# Editing a minibinder against a streptococcal RelE/ParE family toxin

The target is a RelE/ParE family toxin from a type II toxin-antitoxin system of Streptococcus.

Target sequence: MDRYKVELAPEVFEQIQSIKNYITVVLQSLVNADRTVERIFDDLERLELFPERGFDADEKVGVQLSKHVKSRGISISKGSYLAFYTIKEDEKLVYVTHLVSSKSDYASLFKL

Starting minibinder, 65 residues: MPIFEFFFRVLEELRREGHFDPEHRSLVEQAKAMAERAARGEATFKERLELHEAIMNYAKRVRAQ

Here is the predicted structure of the unmutated complex.
Amino acid sequence: MDRYKVELAPEVFEQIQSIKNYITVVLQSLVNADRTVERIFDDLERLELFPERGFDADEKVGVQLSKHVKSRGISISKGSYLAFYTIKEDEKLVYVTHLVSSKSDYASLFKL
Amino acid sequence: MPIFEFFFRVLEELRREGHFDPEHRSLVEQAKAMAERAARGEATFKERLELHEAIMNYAKRVRAQ
Repeated sequence: MDRYKVELAPEVFEQIQSIKNYITVVLQSLVNADRTVERIFDDLERLELFPERGFDADEKVGVQLSKHVKSRGISISKGSYLAFYTIKEDEKLVYVTHLVSSKSDYASLFKL
Repeated sequence: MPIFEFFFRVLEELRREGHFDPEHRSLVEQAKAMAERAARGEATFKERLELHEAIMNYAKRVRAQ
């Protein structure tokens, strides 16, 4: 069984913290903030197995998200977010580079 | 970059800026301890998130003074 190590970019932790703070402060629900963060992490951990099944993130966004390497993506947290990641097969490493709201105009964030 | 490399770079930048009080020292020790646990597969994403928040909140607070 091939297990990959899953690493998250600092920017992904920052985004998760923003989600947590939004639910805690604006929606005033510590319970839902904790549940959402746990669900995000559980979904990201599943990338340890079969990360190749993710969709073509570069095609979905319309630009190459990572220099010199193809990005894949998965929908997480009941469809609320998309996680974009790269795979370094020689290191068995999944590196999660982006986390975006599935309902945002995220493609415009990457166009020059 | 890996998250622990990021933590140590931020903490070193803060020390160079003159921020090396007891709270800074505590954050450095927490980052070292968590990096050791992560090397053994014993550090959760949630624990890393909590440390990220603590470091960034400290950085924001001391840089605003």

The site on the target spans a helical stretch from Pro10 to Lys20, another from Val37 to Glu45, and strand residues Lys5 to Leu8 and Tyr95. The binder meets it with its N-terminus and its first and third helices.

All structures and binding changes here are computational predictions, not observations. Each mutant is made from and compared with the baseline, the best design up to that point. Edits carry forward only when a mutant becomes the baseline.

## Glu53Lys

The predicted effect of Glu53Lys is strongly unfavorable for binding. The binder's Glu53, in helix 3, rests against target Gln17 and forms a salt bridge with target Lys20. The mutant cannot be placed reliably, but reversing the charge plausibly turns that attraction into repulsion.

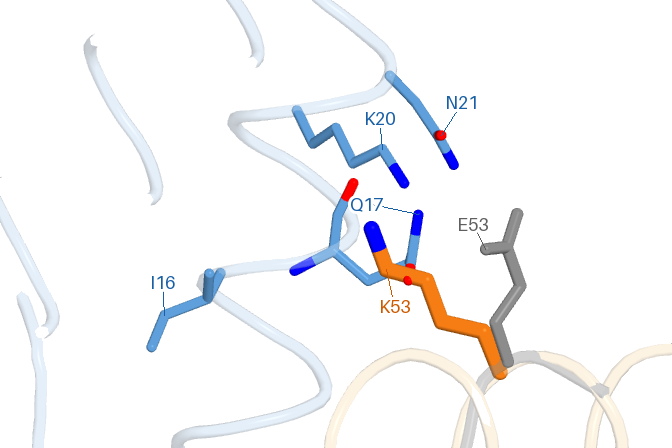
Glu53Lys overlaid on the baseline pose near target Gln17 and Lys20, with the old side chain gray, the new one orange and target residues blue. In every panel, a dashed line is a polar contact in that particular model; the discussion ignores those that don't recur across predictions.

## Ile3Val

The Ile3Val mutant is predicted to bind worse. Ile3, in helix 1, lies against target Pro10 and Phe13, whereas valine, one carbon smaller, reaches only Phe13. At target Tyr95, a backbone hydrogen bond from binder Met1 gives way to a contact from binder Pro2. The poorer fit at Pro10 is a likely cost.

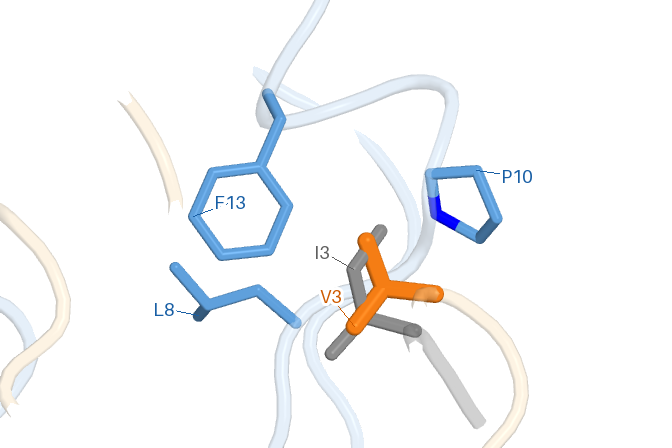
Ile3Val beside target Leu8, Pro10 and Phe13.

## Glu53Phe

If Glu53Phe is introduced, binding is expected to weaken sharply. Phenylalanine keeps the contact with target Gln17 but cannot form the salt bridge with target Lys20. Since a neutral replacement also fares badly, the negative charge itself appears valuable.

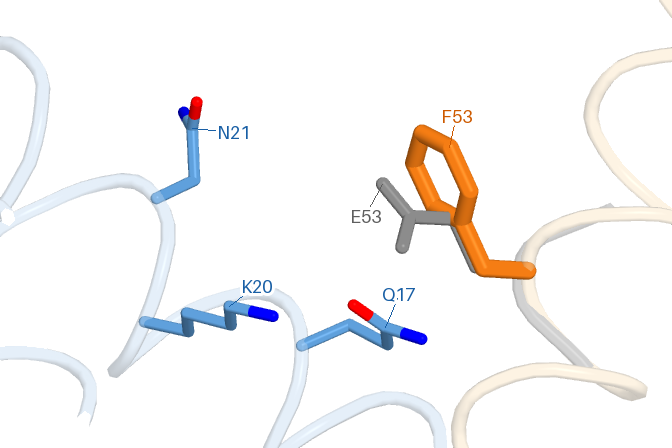
Glu53Phe beside target Gln17, Lys20 and Asn21.

## Met1Ile/His52Met/Glu53Lys

With Met1Ile/His52Met/Glu53Lys, predicted binding is much poorer. In the baseline, Met1 bonds to target Tyr95 through its backbone, and His52 in helix 3 sits against target Phe13 and Glu14. No dependable arrangement emerges for the mutant. Glu53Lys is damaging alone, so this says little about the other edits.

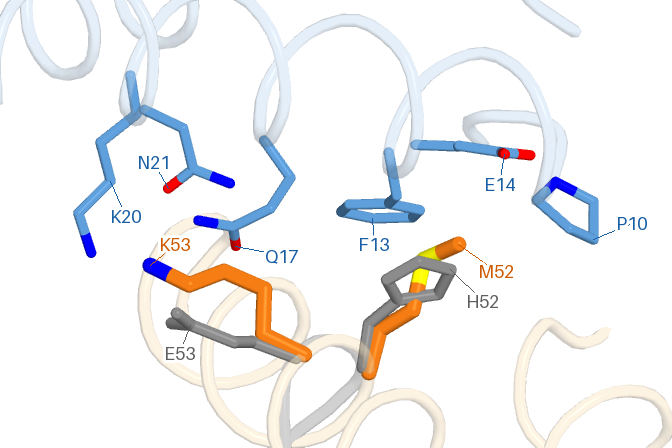
His52Met and Glu53Lys overlaid on the baseline pose near target Phe13, Glu14, Gln17 and Lys20.

## Leu49Thr

Owing to Leu49Thr, the modelled complex weakens greatly. Leu49, in helix 3, nestles among target Phe13, Ile16, Gln17 and Phe41. The mutant's position is uncertain, but a shorter, more polar threonine probably underfills this largely hydrophobic pocket. Its branch near the backbone also suits a helix less well.

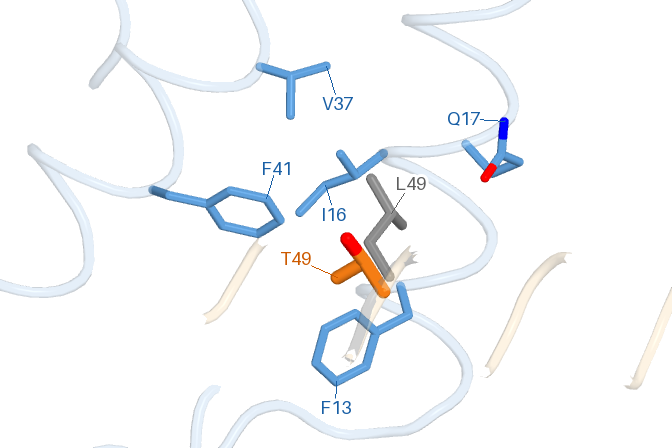
Leu49Thr overlaid on the baseline pose near target Phe13, Ile16, Gln17 and Phe41.

## Phe45His/Lys46Tyr/Leu49Asp

Predicted engagement of the target by Phe45His/Lys46Tyr/Leu49Asp wanes steeply. In the baseline's helix 3, Phe45 covers target Val6, Leu8, Phe41 and Glu45, while Lys46 and Leu49 also touch Phe41. The mutant has no trustworthy binding geometry. Putting a polar ring and a charge against hydrophobic surface is probably costly, though the edits cannot be separated.

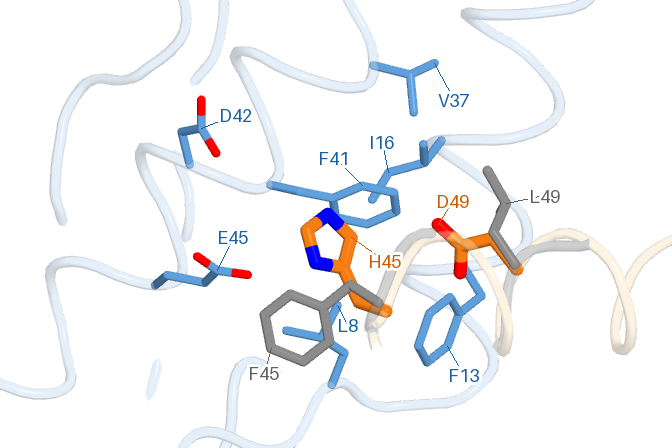
Phe45His and Leu49Asp overlaid on the baseline pose near target Leu8, Phe13, Ile16 and Phe41.

## Phe45Leu

Phe45Leu has a strongly unfavorable effect on computed binding. Leucine retains target Leu8 and Phe41 but loses Val6 and Glu45. Hydrophobicity alone seems insufficient here, as the broad ring spans surface that leucine does not.

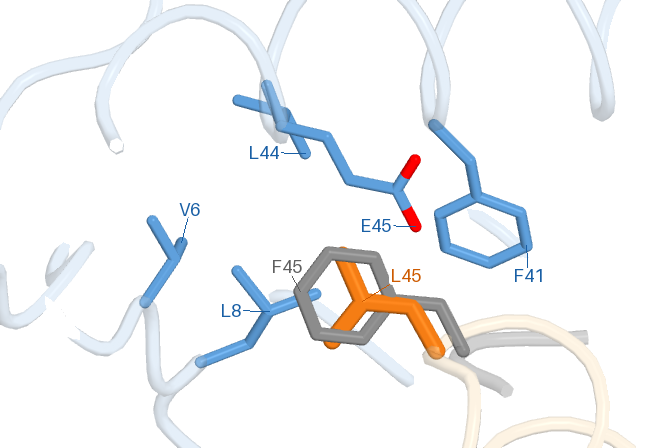
Phe45Leu beside target Val6, Leu8, Phe41 and Glu45.

## Ile3Lys

For Ile3Lys, the interface is predicted to bind worse. Lysine leaves target Pro10 and Phe13 and forms a salt bridge with target Glu7, close to the like charge of target Lys5. Binder Asn57 gains a hydrogen bond to target Gln17, while the Met1 bond to Tyr95 and the Lys46 contact with Phe41 disappear. The new polar interactions apparently do not repay the lost packing.

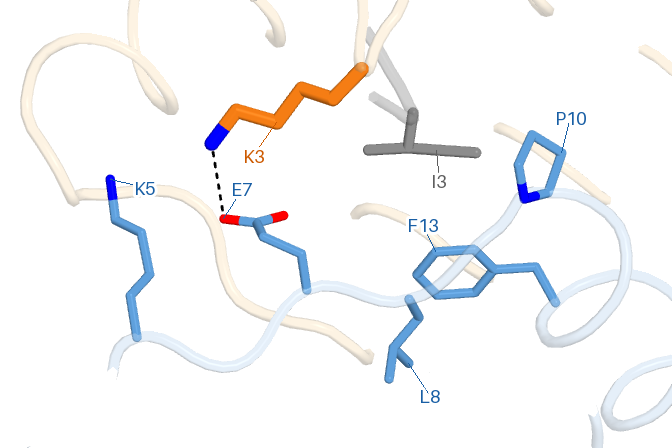
Ile3Lys beside target Lys5, Glu7, Pro10 and Phe13.

## His52Phe

If His52Phe is introduced, binding is expected to improve. Both rings touch target Phe13 and Glu14, so the contacts alone do not explain the gain. A larger, less polar ring may fit Phe13 more snugly and shed water more easily. This mutant becomes the baseline.

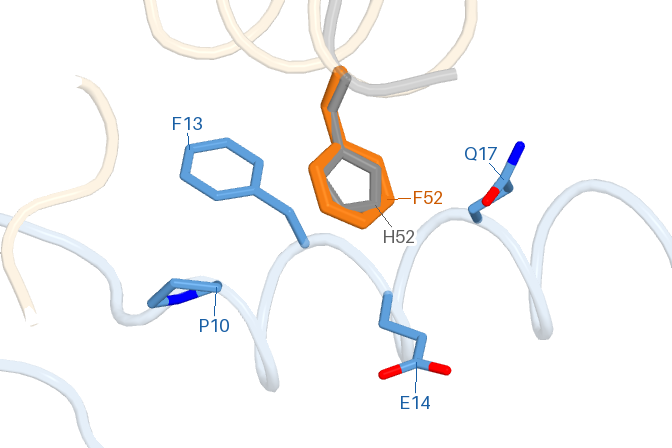
His52Phe beside target Pro10, Phe13, Glu14 and Gln17.

## Met1Ser/Glu5Asp/Leu49Phe

If Met1Ser/Glu5Asp/Leu49Phe is made, predicted binding is comparable. Leu49 touches target Phe13, Ile16 and Phe41 in this baseline, and phenylalanine adds Gln17, Lys20 and Val37. Ser1 hydrogen-bonds to target Glu7 in place of the backbone bond to Tyr95, which binder Pro2 now touches. Binder Lys46 loses target Phe41, and position 5 in helix 1 has no lasting contact either way. The wider footprint brings no clear gain, so the baseline stands.

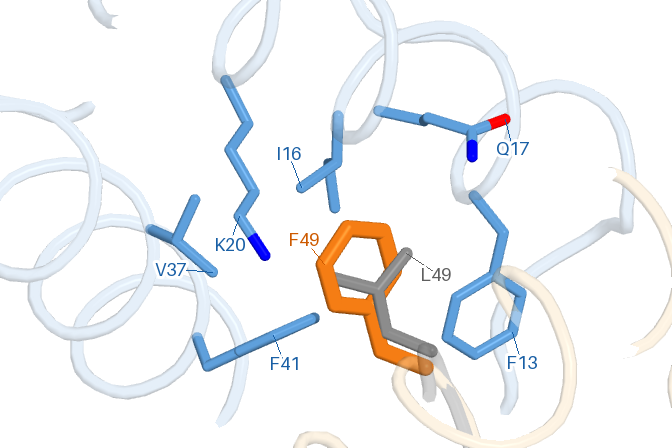
Leu49Phe beside target Phe13, Ile16, Gln17, Lys20, Val37 and Phe41.

## Ile3Phe

Owing to Ile3Phe, the modelled complex weakens greatly. The ring touches target Phe13 but not Pro10. Valine and lysine also lose Pro10, which suggests that isoleucine's particular shape matters more than bulk.

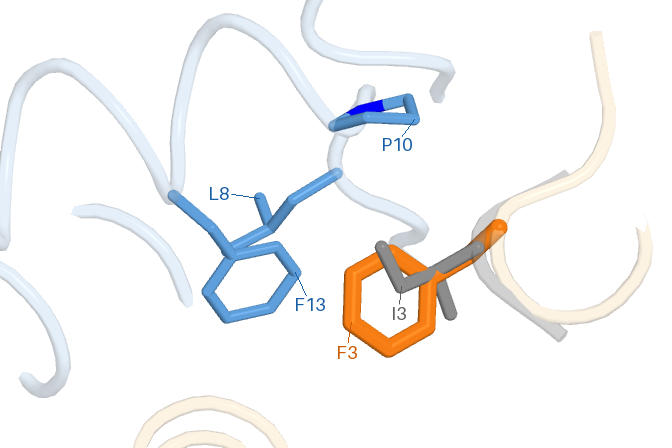
Ile3Phe beside target Leu8, Pro10 and Phe13.

## Leu49Phe

Predicted engagement by the Leu49Phe mutant persists essentially unchanged. The ring again extends to target Gln17, Lys20 and Val37. Binder Phe45 picks up target Leu44, and Pro2 replaces Met1 at target Tyr95. The pocket seems to accept either large hydrophobic residue, and added contacts need not mean a better design. The baseline keeps Leu49.

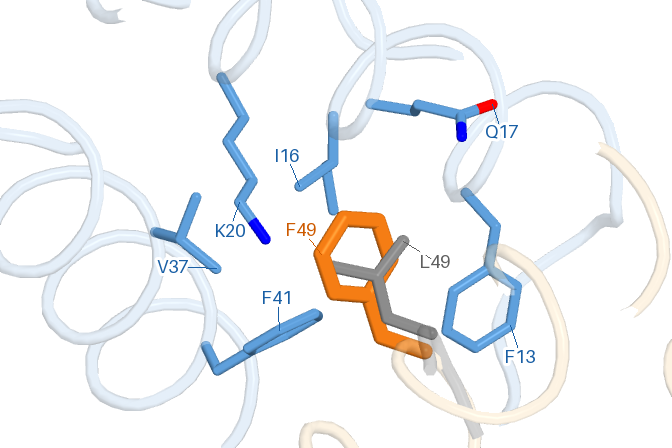
Leu49Phe amid target Phe13, Ile16, Val37 and Phe41.

## Phe6Ile/Lys46Val/Phe52Asn

The predicted effect of Phe6Ile/Lys46Val/Phe52Asn is strongly unfavorable. In the baseline, Phe6 in helix 1 lies on target Pro10, Lys46 on Phe41, and Phe52 on Phe13 and Glu14. The mutant's placement is unresolved. Removing both rings may strip away too much nonpolar surface, but no single edit can be blamed.

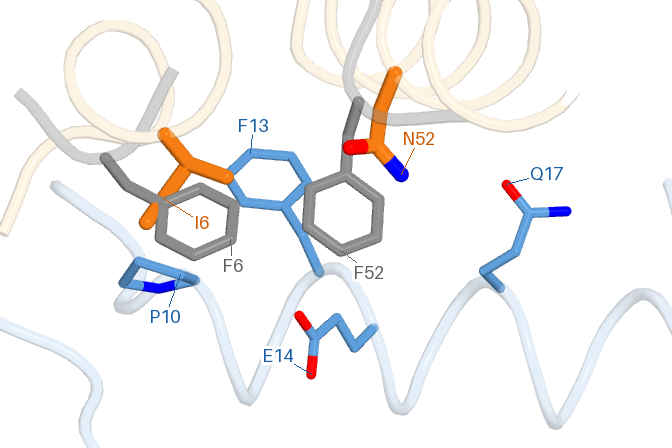
Phe52Asn and Phe6Ile near target Pro10, Phe13, Glu14 and Gln17.

## Phe6Ile/Phe45Val/Phe52His

The Phe6Ile/Phe45Val/Phe52His mutant is predicted to bind far worse, and its geometry is unreliable. It removes the binder's ring from target Pro10, shrinks the side chain covering target Val6, Leu8 and Phe41, and restores the less favored histidine beside target Phe13. The earlier Phe45Leu result makes Val45 a plausible contributor.

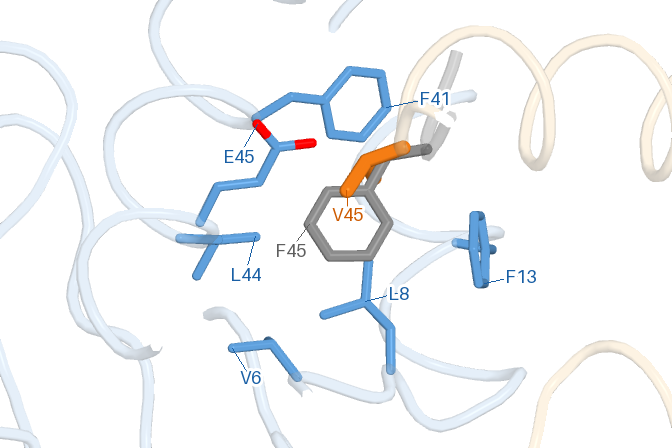
Phe45Val near target Val6, Leu8, Phe41 and Glu45.

## Met1Ser/Arg48Ile/Leu49Phe

If Met1Ser/Arg48Ile/Leu49Phe is introduced, binding is expected to improve. Ile48, in helix 3, touches target Phe13 as arginine does, and Phe49 again reaches target Gln17, Lys20 and Val37. Ser1 gives up the Tyr95 bond and only grazes target Glu7. Binder Pro2 gains Tyr95 and Phe45 gains Leu44, while Lys46 draws back from Phe41 and Glu53 from Gln17.

Leu49Phe is about neutral alone and alongside Met1Ser/Glu5Asp, which points toward Arg48Ile, perhaps because an uncharged side chain better suits Phe13. That edit is never tested alone, however, so the gain belongs to the combination. This mutant becomes the baseline.

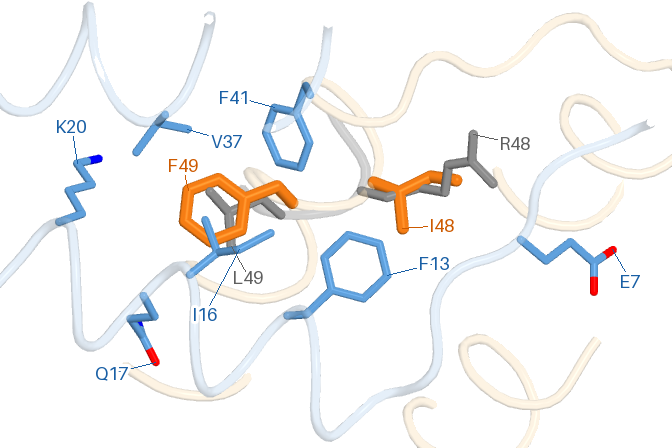
Leu49Phe and Arg48Ile near target Phe13, Ile16, Val37 and Phe41.

## Phe6Trp/Phe45Ile/Lys46Phe

With Phe6Trp/Phe45Ile/Lys46Phe, predicted binding is poorer. Trp6 stays on target Pro10. Ile45 retains target Val6, Leu8, Phe41 and Glu45 but loses Leu44. Phe46 settles against Phe41, where lysine only brushes Glu38 and Phe41. Losing the ring at position 45 may outweigh this new contact, though the edits are not isolated.

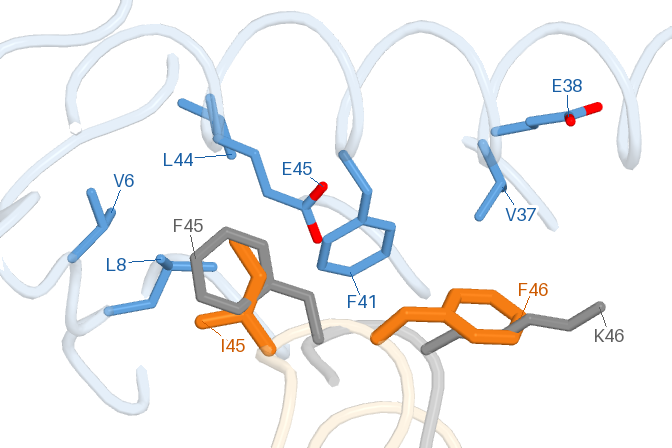
Phe45Ile and Lys46Phe near target Val6, Leu8, Glu38, Phe41 and Leu44.

## Pro2Ile/Lys46Ile/Phe52Ile

Owing to Pro2Ile/Lys46Ile/Phe52Ile, the modelled complex weakens greatly. In the baseline, Pro2 at the start of helix 1 meets target Tyr95, Lys46 is peripheral, and Phe52 covers target Phe13, Glu14 and Gln17. The mutant cannot be positioned with confidence. Loss of the rigid proline, the aromatic ring or both could be responsible.

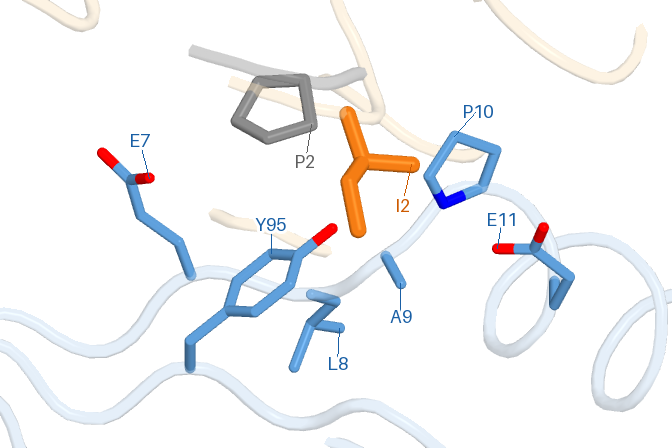
Pro2Ile overlaid on the baseline pose near target Glu7, Pro10 and Tyr95.

## Phe52Leu

Predicted engagement by the Phe52Leu mutant wanes. Leucine keeps target Phe13 but loses Glu14 and Gln17, and a new contact between binder Pro2 and target Pro10 does not compensate. Together with the histidine result, this suggests that position 52 benefits from being both broad and nonpolar.

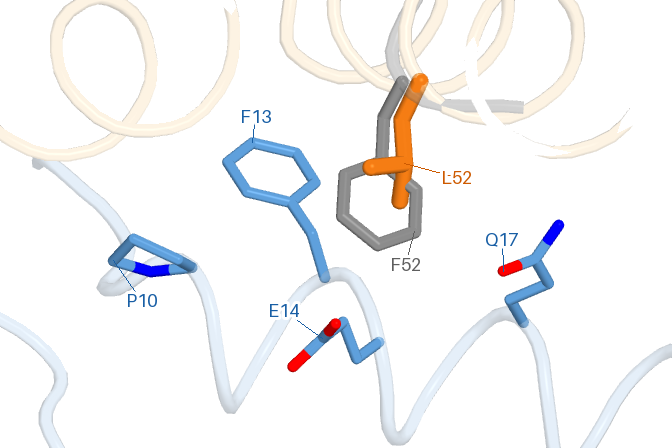
Phe52Leu beside target Phe13, Glu14 and Gln17.

## The resulting design

The best design carries Met1Ser/Arg48Ile/Leu49Phe/His52Phe and is predicted to bind far better than the starting minibinder. Its interface is modelled with confidence and also includes a backbone hydrogen bond between binder Ala38, in helix 2, and target Lys5.

Final sequence: SPIFEFFFRVLEELRREGHFDPEHRSLVEQAKAMAERAARGEATFKEIFELFEAIMNYAKRVRAQ

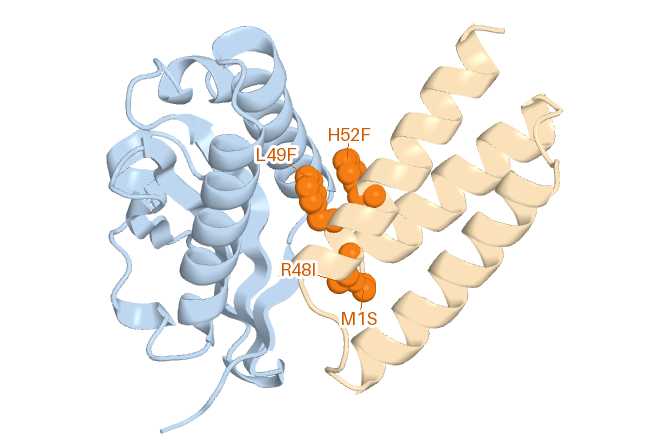
The whole final complex, with the target pale blue, the binder pale orange and the side chains that differ from the start as orange spheres.

## What this target wants from a binder

The predictions favor a hydrophobic face on helix 3 with an acidic residue at its edge. Binder position 45 does best with phenylalanine, spanning target Val6, Leu8, Phe41 and Leu44. Position 49 takes leucine or phenylalanine in the pocket between target Phe13, Ile16 and Phe41. Position 52 prefers phenylalanine over target Phe13 and Glu14, and position 53 prefers glutamate opposite target Lys20. Isoleucine at 48 belongs to the best combination, although its own contribution is uncertain.

In helix 1, the predictions favor isoleucine at position 3, bridging target Pro10 and Phe13. Binder Phe6 on Pro10 and Pro2 on Tyr95 complete the interface, but neither is tested alone.

The changes to avoid, according to these predictions, are smaller side chains at 45 and 52, a small polar residue at 49, loss of the negative charge at 53, and replacements at 3 that give up target Pro10.